Redesigning a minibinder for an Enterococcus bacteriocin immunity protein

The target was a bacteriocin immunity protein from Enterococcus.

Target sequence: MKPKAKRLYELIHEIYKQPTYPLSQVEKQAFFEAAQKLTNNQERISLIAYRLYLTEEKAAQSHQSYKELQYLKKLLLKYRWKYYLGAVLPSSFIR

Starting binder sequence: NKKKKDSKKLQEYVEDVKKLNFDNYSEEELKQIDSDFISRAIDYQKKWPEPSSLKKVEKQYKLSKEAQKQNPSEQNKKYLKKYKKLYKKLKKLQ

Modelled complex:
């Protein structure tokens, strides 16, 4: 597992398993799927971050005092940016 | 010519964004940068459509459709509308 993927996985896993700030069933499913894709190297980290961000943002709004959840939100914004460089630019701009 | 000038402007913007240290920006600032980047890239492609981009734009259209369905917002609605128009335009050029 790549270092970035491992770092992201460990944070997602910590948030998923902790009992203090319960996630909704939808949020749990999204976190589980993101973790699974990271371990199996099924998708690029930037795409995983892009797909997870909206659900994580909603969870972070529900648990504003949970610092790890707020940190994950910012980390997802950072990692999904590489997705934009490849995804939203015209094909002529990509190598 | 206009295409070359517009392309240079977008490339300069892309290079400026690549240099950003995201740790120095708030969440709201990062969201605004994301929104501005997406809008500039789409607006360029609408003005200067590239048929070779069809597969990529189709993927973005599907992703923006899913995003609006899961989290309806004016921002997501705006991006869905822009990608839909761009997809249809590129499809005609096939």
């Amino acid at each position: 597992m790549k270092p970035k993927a491992k770092r992201l996985y460990e944070l997602i896993h910590e948030i998923y398993k902790q009992p203090t700030y319960p996630l909704s069933q939808v949020e749990k499913q999204a976190f589980f799927e993101a973790a699974q894709k990271l371990t199996n190297n099924q998708e690029r980290i930037s795409l995983i971050a892009y797909r997870l961000y909206l659900t994580e943002e909603k969870a972070a709004q529900s648990h504003q005092s949970y610092k790890e959840l707020q940190y994950l939100k910012k980390l997802l914004l950072k990692y999904r940016w590489k997705y934009y460089l490849g995804a939203v630019l015209p094909s002529s701009f990509i190598r | 010519n206009k295409k070359k000038k517009d392309s240079k402007k977008l490339q300069e913007y892309v290079e400026d964004v690549k240099k950003l240290n995201f740790d120095n920006y708030s969440e709201e600032e990062l969201k605004q940068i994301d929104s501005d980047f997406i809008s500039r890239a789409i607006d360029y492609q609408k003005k200067w459509p590239e048929p070779s981009s069809l597969k990529k734009v189709e993927k973005q259209y599907k992703l923006s459709k899913e995003a609006q369905k899961q989290n309806p917002s004016e921002q997501n609605k705006k991006y869905l509308k822009k990608y839909k128009k761009l997809y249809k335009k590129l499809k005609k050029l096939q």

All structures and outcomes here were computed, so each verdict reflects a prediction rather than a measurement.

1. L30V shortened a leucine in the binder's second helix that lay against target K74 and L77. For binding to the target, the replacement was predicted to be detrimental. The mutant could not be placed reliably, though valine may have lacked the reach for this patch. The starting design remained the parent sequence, the best design so far and the basis of the next mutant.

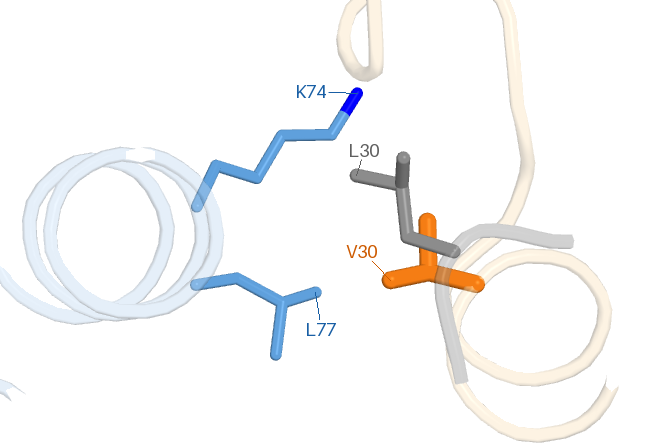
L30V beside target K74 and L77, with the old side chain gray, the new one orange and target residues blue. These views use one predicted model apiece and draw its polar contacts as dashes; the text counts only contacts that most of the models share.

2. K18F put an aromatic ring in the binder's first helix, where lysine had touched target L85. Here the replacement lowered predicted binding. No dependable pose emerged, but a rigid ring may have fitted less well than the flexible lysine.

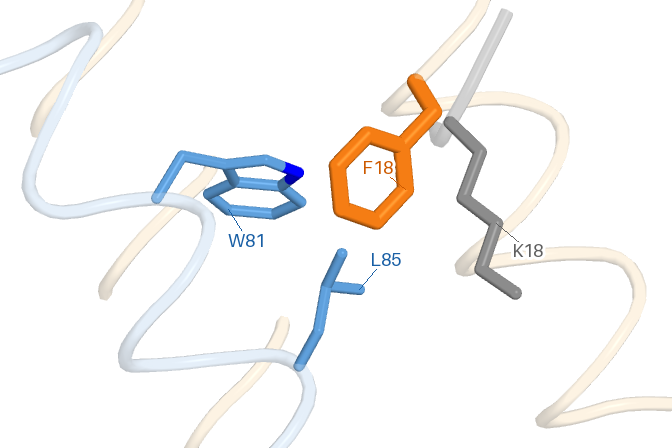
K18F laid onto the parent's pose, with target W81 and L85.

3. L30F+K31V+A41M+Q45E altered the second helix. Binder L30 had touched target K74 and L77, K31 had paired with target E57, A41 had met target V88, and Q45 had hydrogen-bonded to that valine's backbone while touching target P90. The replacements left the modelled hold on the target looser than the parent's. The pose was uncertain, and no single change could be blamed.

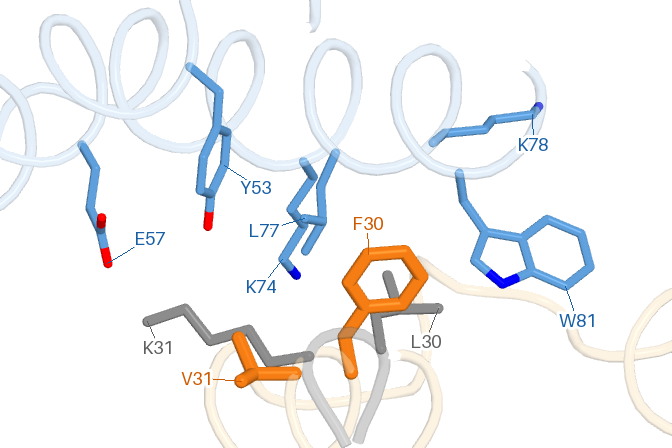
L30F and K31V with target Y53, E57, K74, L77, K78 and W81.

4. V17L+I38L+A41V+Y44A changed binder side chains that had rested on target W81, Y84, V88 and the P90/F93 pair, respectively. The computed verdict was that they destabilized binding. No reliable arrangement was found. Losing the tyrosine ring or crowding the alanine's site could each have contributed.

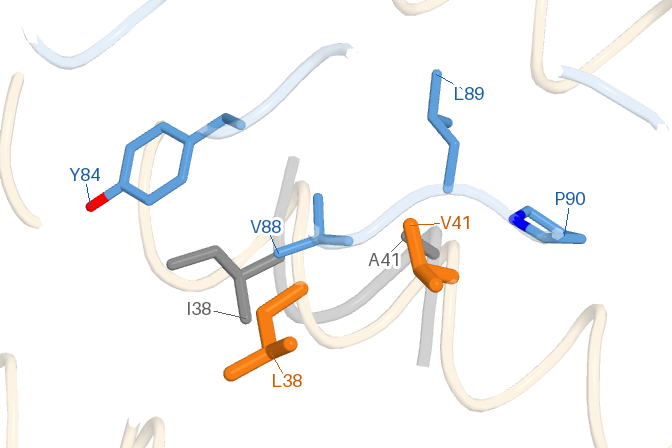
A41V and I38L laid onto the parent's pose, with target Y84, V88, L89 and P90.

5. F22D+E27F+I33M+D34I came next. Binder loop residue F22 had touched target K78 and W81, while I33 and D34 also met that tryptophan. Binder E27 and D34 had formed salt bridges to target K73 and R80. Predicted binding was essentially unaffected, and the parent sequence was kept. In a shifted pose, D22 paired with target R7 and K78, F27 lay on target K73, K74 and L77, I34 met target L77 and W81, and M33 had no steady partner. The new contacts may have offset those lost.

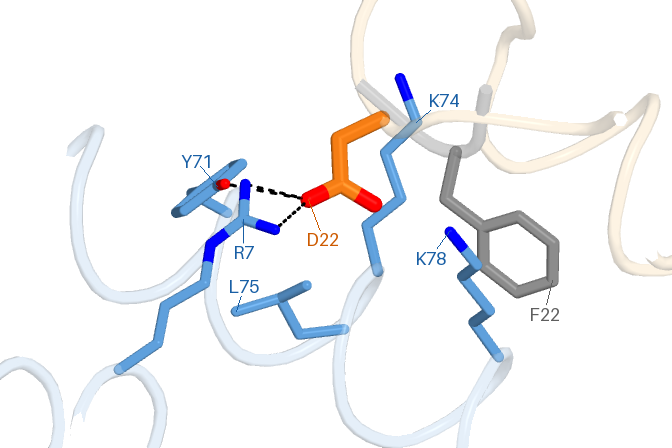
F22D with target R7, Y71, K74, L75 and K78, the old binder laid onto the new pose.

6. Q11I+V14Q+K31R+A41F replaced binder residues that had contacted target F93, L89, E57 and V88, respectively. Carrying these changes, the binder formed a weaker predicted interaction than the parent sequence did. Its placement was unresolved. A polar glutamine facing leucine and a bulky ring replacing alanine were both plausible causes.

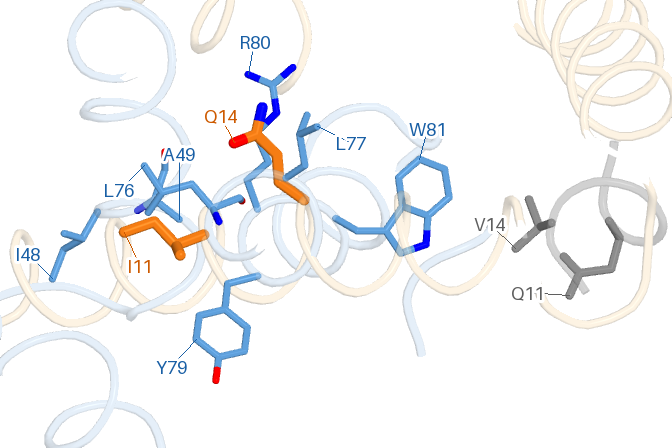
V14Q and Q11I laid onto the parent's pose, with target I48, A49, L76, L77, Y79, R80 and W81.

7. L63H replaced a leucine in the binder's third helix that had touched target Y50 and Y83. The change was predicted to benefit binding, and this mutant became the parent sequence. Histidine lay against target Y50 and L54 and hydrogen-bonded to Y50, while binder Q60 switched its hydrogen bond from target Y83 to Y50. A polar ring probably suited the tyrosine because it could both pack against it and engage its hydroxyl.

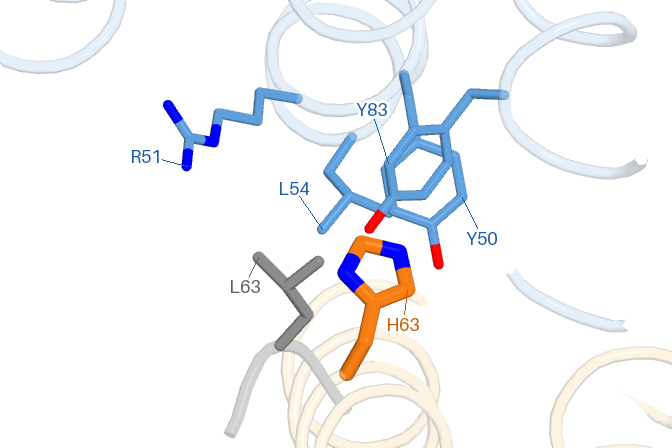
L63H with target Y50, R51, L54 and Y83.

8. E50H changed a binder loop glutamate that had hydrogen-bonded to the backbone of target S91 and S92 and to the S92 side chain. Here the replacement reduced computed binding. Histidine rested on target P90 without making those bonds, which probably explained part of the loss. Binder V14, K18 and F22 also lost packing contacts.

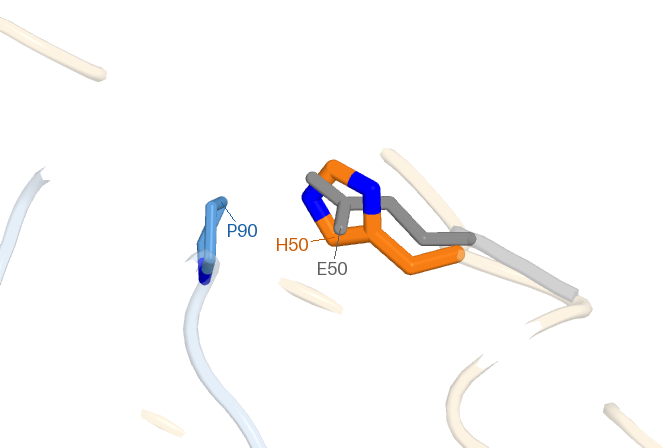
E50H with target P90, the old binder laid onto the new pose.

9. E50T put threonine in place of the same serine-binding glutamate. It left the binder's predicted grip looser, with no trustworthy pose. Together with the histidine result, this suggested that the site favored glutamate's reach and hydrogen-bond-accepting carboxylate.

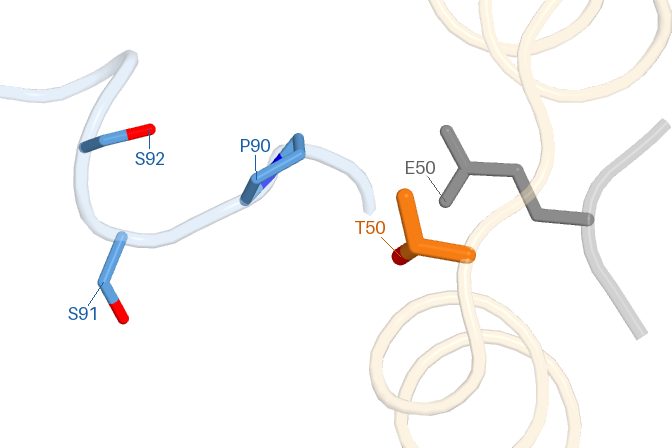
E50T with target P90, S91 and S92.

10. F37Q exchanged a ring in the binder's second helix, nestled against target L85, V88 and L89, for a polar amide. The predicted verdict was strongly destabilizing for binding. The mutant could not be positioned with confidence, but glutamine was probably a poor cover for this hydrophobic patch.

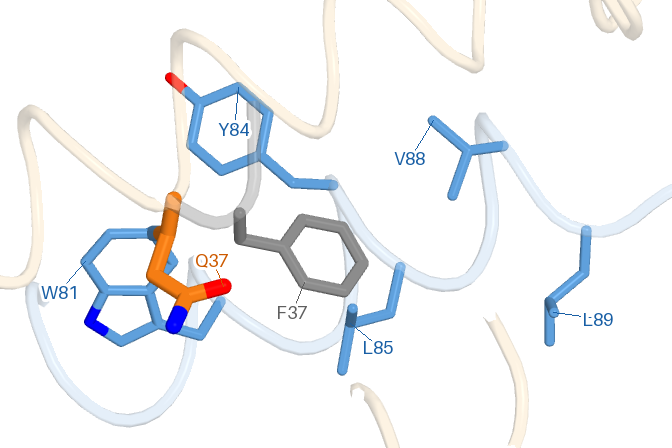
F37Q with target W81, Y84, L85, V88 and L89.

11. E15A removed a charge from the binder's first helix, at a position with no consistent target contact. Modelled binding was diminished by it, and the pose became uncertain. The contacts did not explain this result.

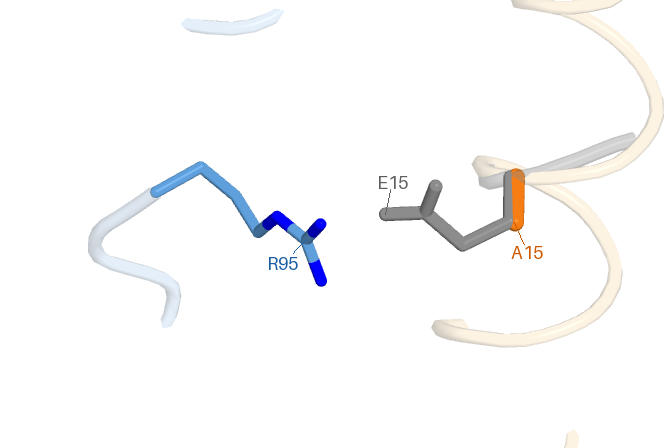
E15A laid onto the parent's pose, with target R95.

12. K31H replaced the binder lysine that had formed a salt bridge with target E57. With histidine there, the predicted interaction was weaker than the parent's. H31 touched target L77 instead, and binder E50 lost its bonds to the backbone of target S91 and S92. Either the missing charge pair or those distant losses could have mattered.

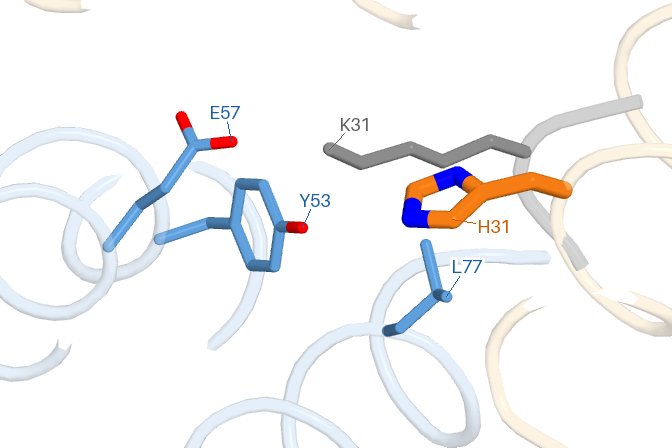
K31H with target Y53, E57 and L77.

13. S53D changed a serine in the binder's third helix that had hydrogen-bonded to both the backbone and side chain of target S91. For predicted binding it was beneficial, and it joined L63H in the parent sequence. Aspartate kept those bonds and also touched target P90, although binder E50 lost its bond to the S91 backbone. The carboxylate may have been a better acceptor than the old hydroxyl.

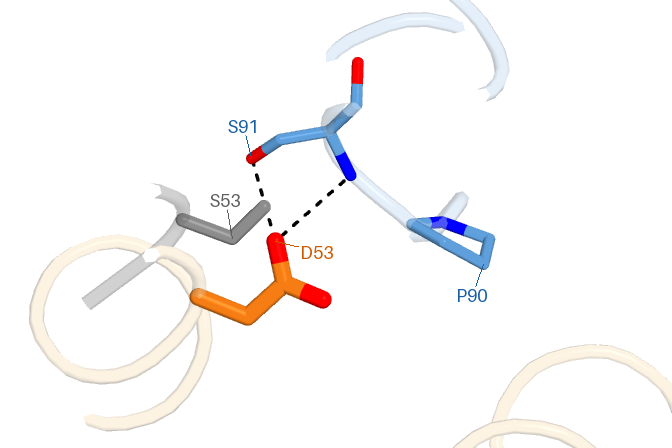
S53D with target P90 and S91.

14. Q11L+V17L+D34Q+D53S altered binder residues that had contacted target F93, W81, R80/Y84 and P90/S91, respectively. Here the replacements lowered predicted binding sharply. L11 and L17 kept their partners, but Q34 lay on target W81 and Y84 without the R80 salt bridge, and binder E27 came near the like-charged target E57. Undoing S53D probably cost something, and the lost bridge may have added to it.

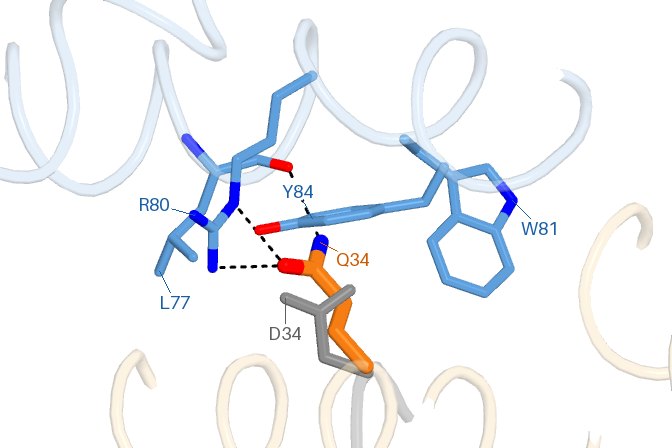
D34Q with target L77, R80, W81 and Y84.

15. S52E lengthened a third-helix binder residue that had only grazed target S91. It left the modelled hold about as it was and was not carried forward. Glutamate leaned on target S91 and paired with target R95, but binder D53, K56 and Q60 lost contacts, perhaps cancelling the gain.

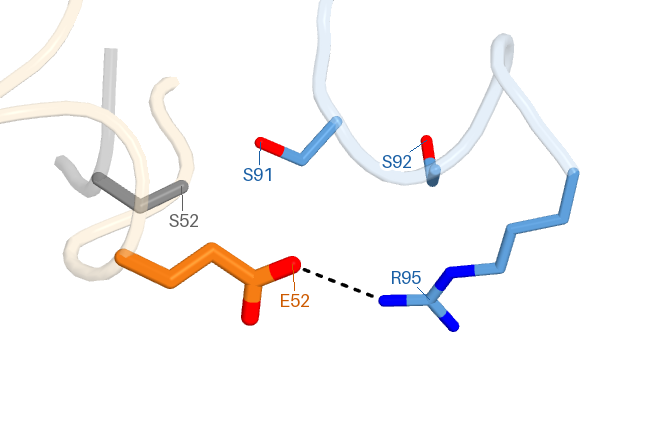
S52E with target S91, S92 and R95.

16. V17F+K56L+Q60L+Q70V made the binder more hydrophobic. V17 had touched target W81, K56 had hydrogen-bonded to the backbone of target G86 and L89, Q60 had bonded to target Y50, and Q70 had brushed target L54, T55 and K58. The set was computed to be heavily destabilizing for binding. F17 still met target W81, and the leucines settled on the target stretch from Y83 to A87. Their side chains could not replace the hydrogen bonds, a plausible cause that no single replacement tested.

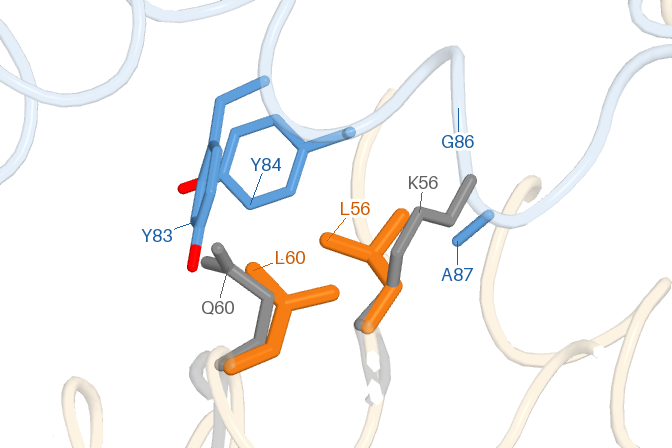
K56L and Q60L with target Y83, Y84, G86 and A87, the old binder laid onto the new pose.

17. D34E+S52E+K78E+K81E introduced glutamates across the binder. D34 had paired with target R80 and touched target Y84, S52 had skimmed target S91, and the two fourth-helix lysines had no steady target contact. Carrying these replacements, the binder formed a stronger predicted interaction than the parent sequence, and all were kept. E34 retained the aspartate's partners, E52 remained marginal, and E78 and E81 made no lasting contact. Binder I38 and Y83 gained contacts with target V88. A more negative binder may have suited this lysine-rich target, but no one replacement could be credited, and S52E alone had been neutral.

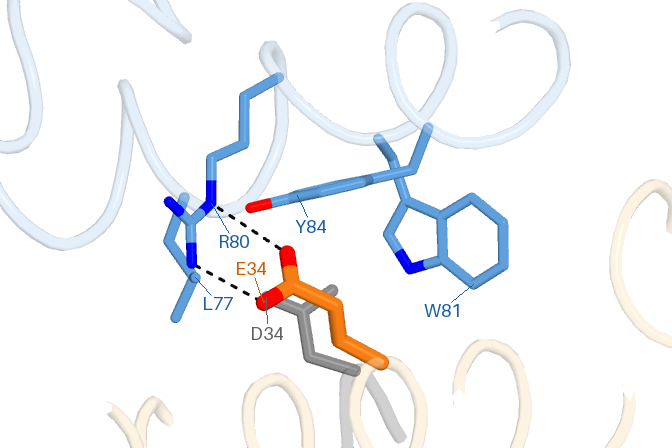
D34E with target L77, R80, W81 and Y84.

The best design overall carried D34E+S52E+S53D+L63H+K78E+K81E and was predicted to bind far better than the start, with a confidently modelled interface.

Final binder sequence: NKKKKDSKKLQEYVEDVKKLNFDNYSEEELKQIESDFISRAIDYQKKWPEPEDLKKVEKQYKHSKEAQKQNPSEQNKEYLEKYKKLYKKLKKLQ

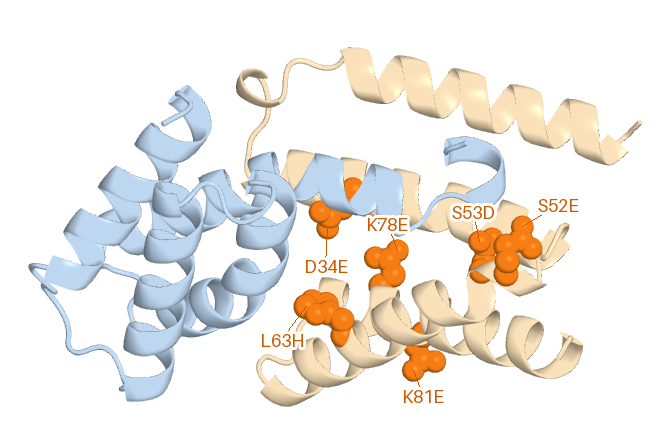
The final complex, with the target pale blue, the binder pale orange and side chains that differ from the start as orange spheres.

The predictions favored a hydrophobic binder face over target L77, W81, L85, V88, L89 and F93. The clearest evidence was for an aromatic ring at binder position 37 and leucine at 30. Binder V14, V17, I38, A41 and Y44 extended that face, although they were changed only in groups.

Around it, the predictions favored polar partners: binder E50 and D53 for target S92 and S91, and binder H63 for target Y50. Lysine was preferred to the alternatives tried at binder positions 18 and 31. Less directly, grouped changes supported an acidic residue at 34 facing target R80, hydrogen-bonding side chains at 56 and 60, and possibly more negative charge overall.

The changes to avoid, by these predictions, were making binder F37 polar, shortening L30, replacing E50 and probably trading hydrogen bonds for purely hydrophobic packing. Even binder E15, with no steady target contact, was better kept than reduced to alanine.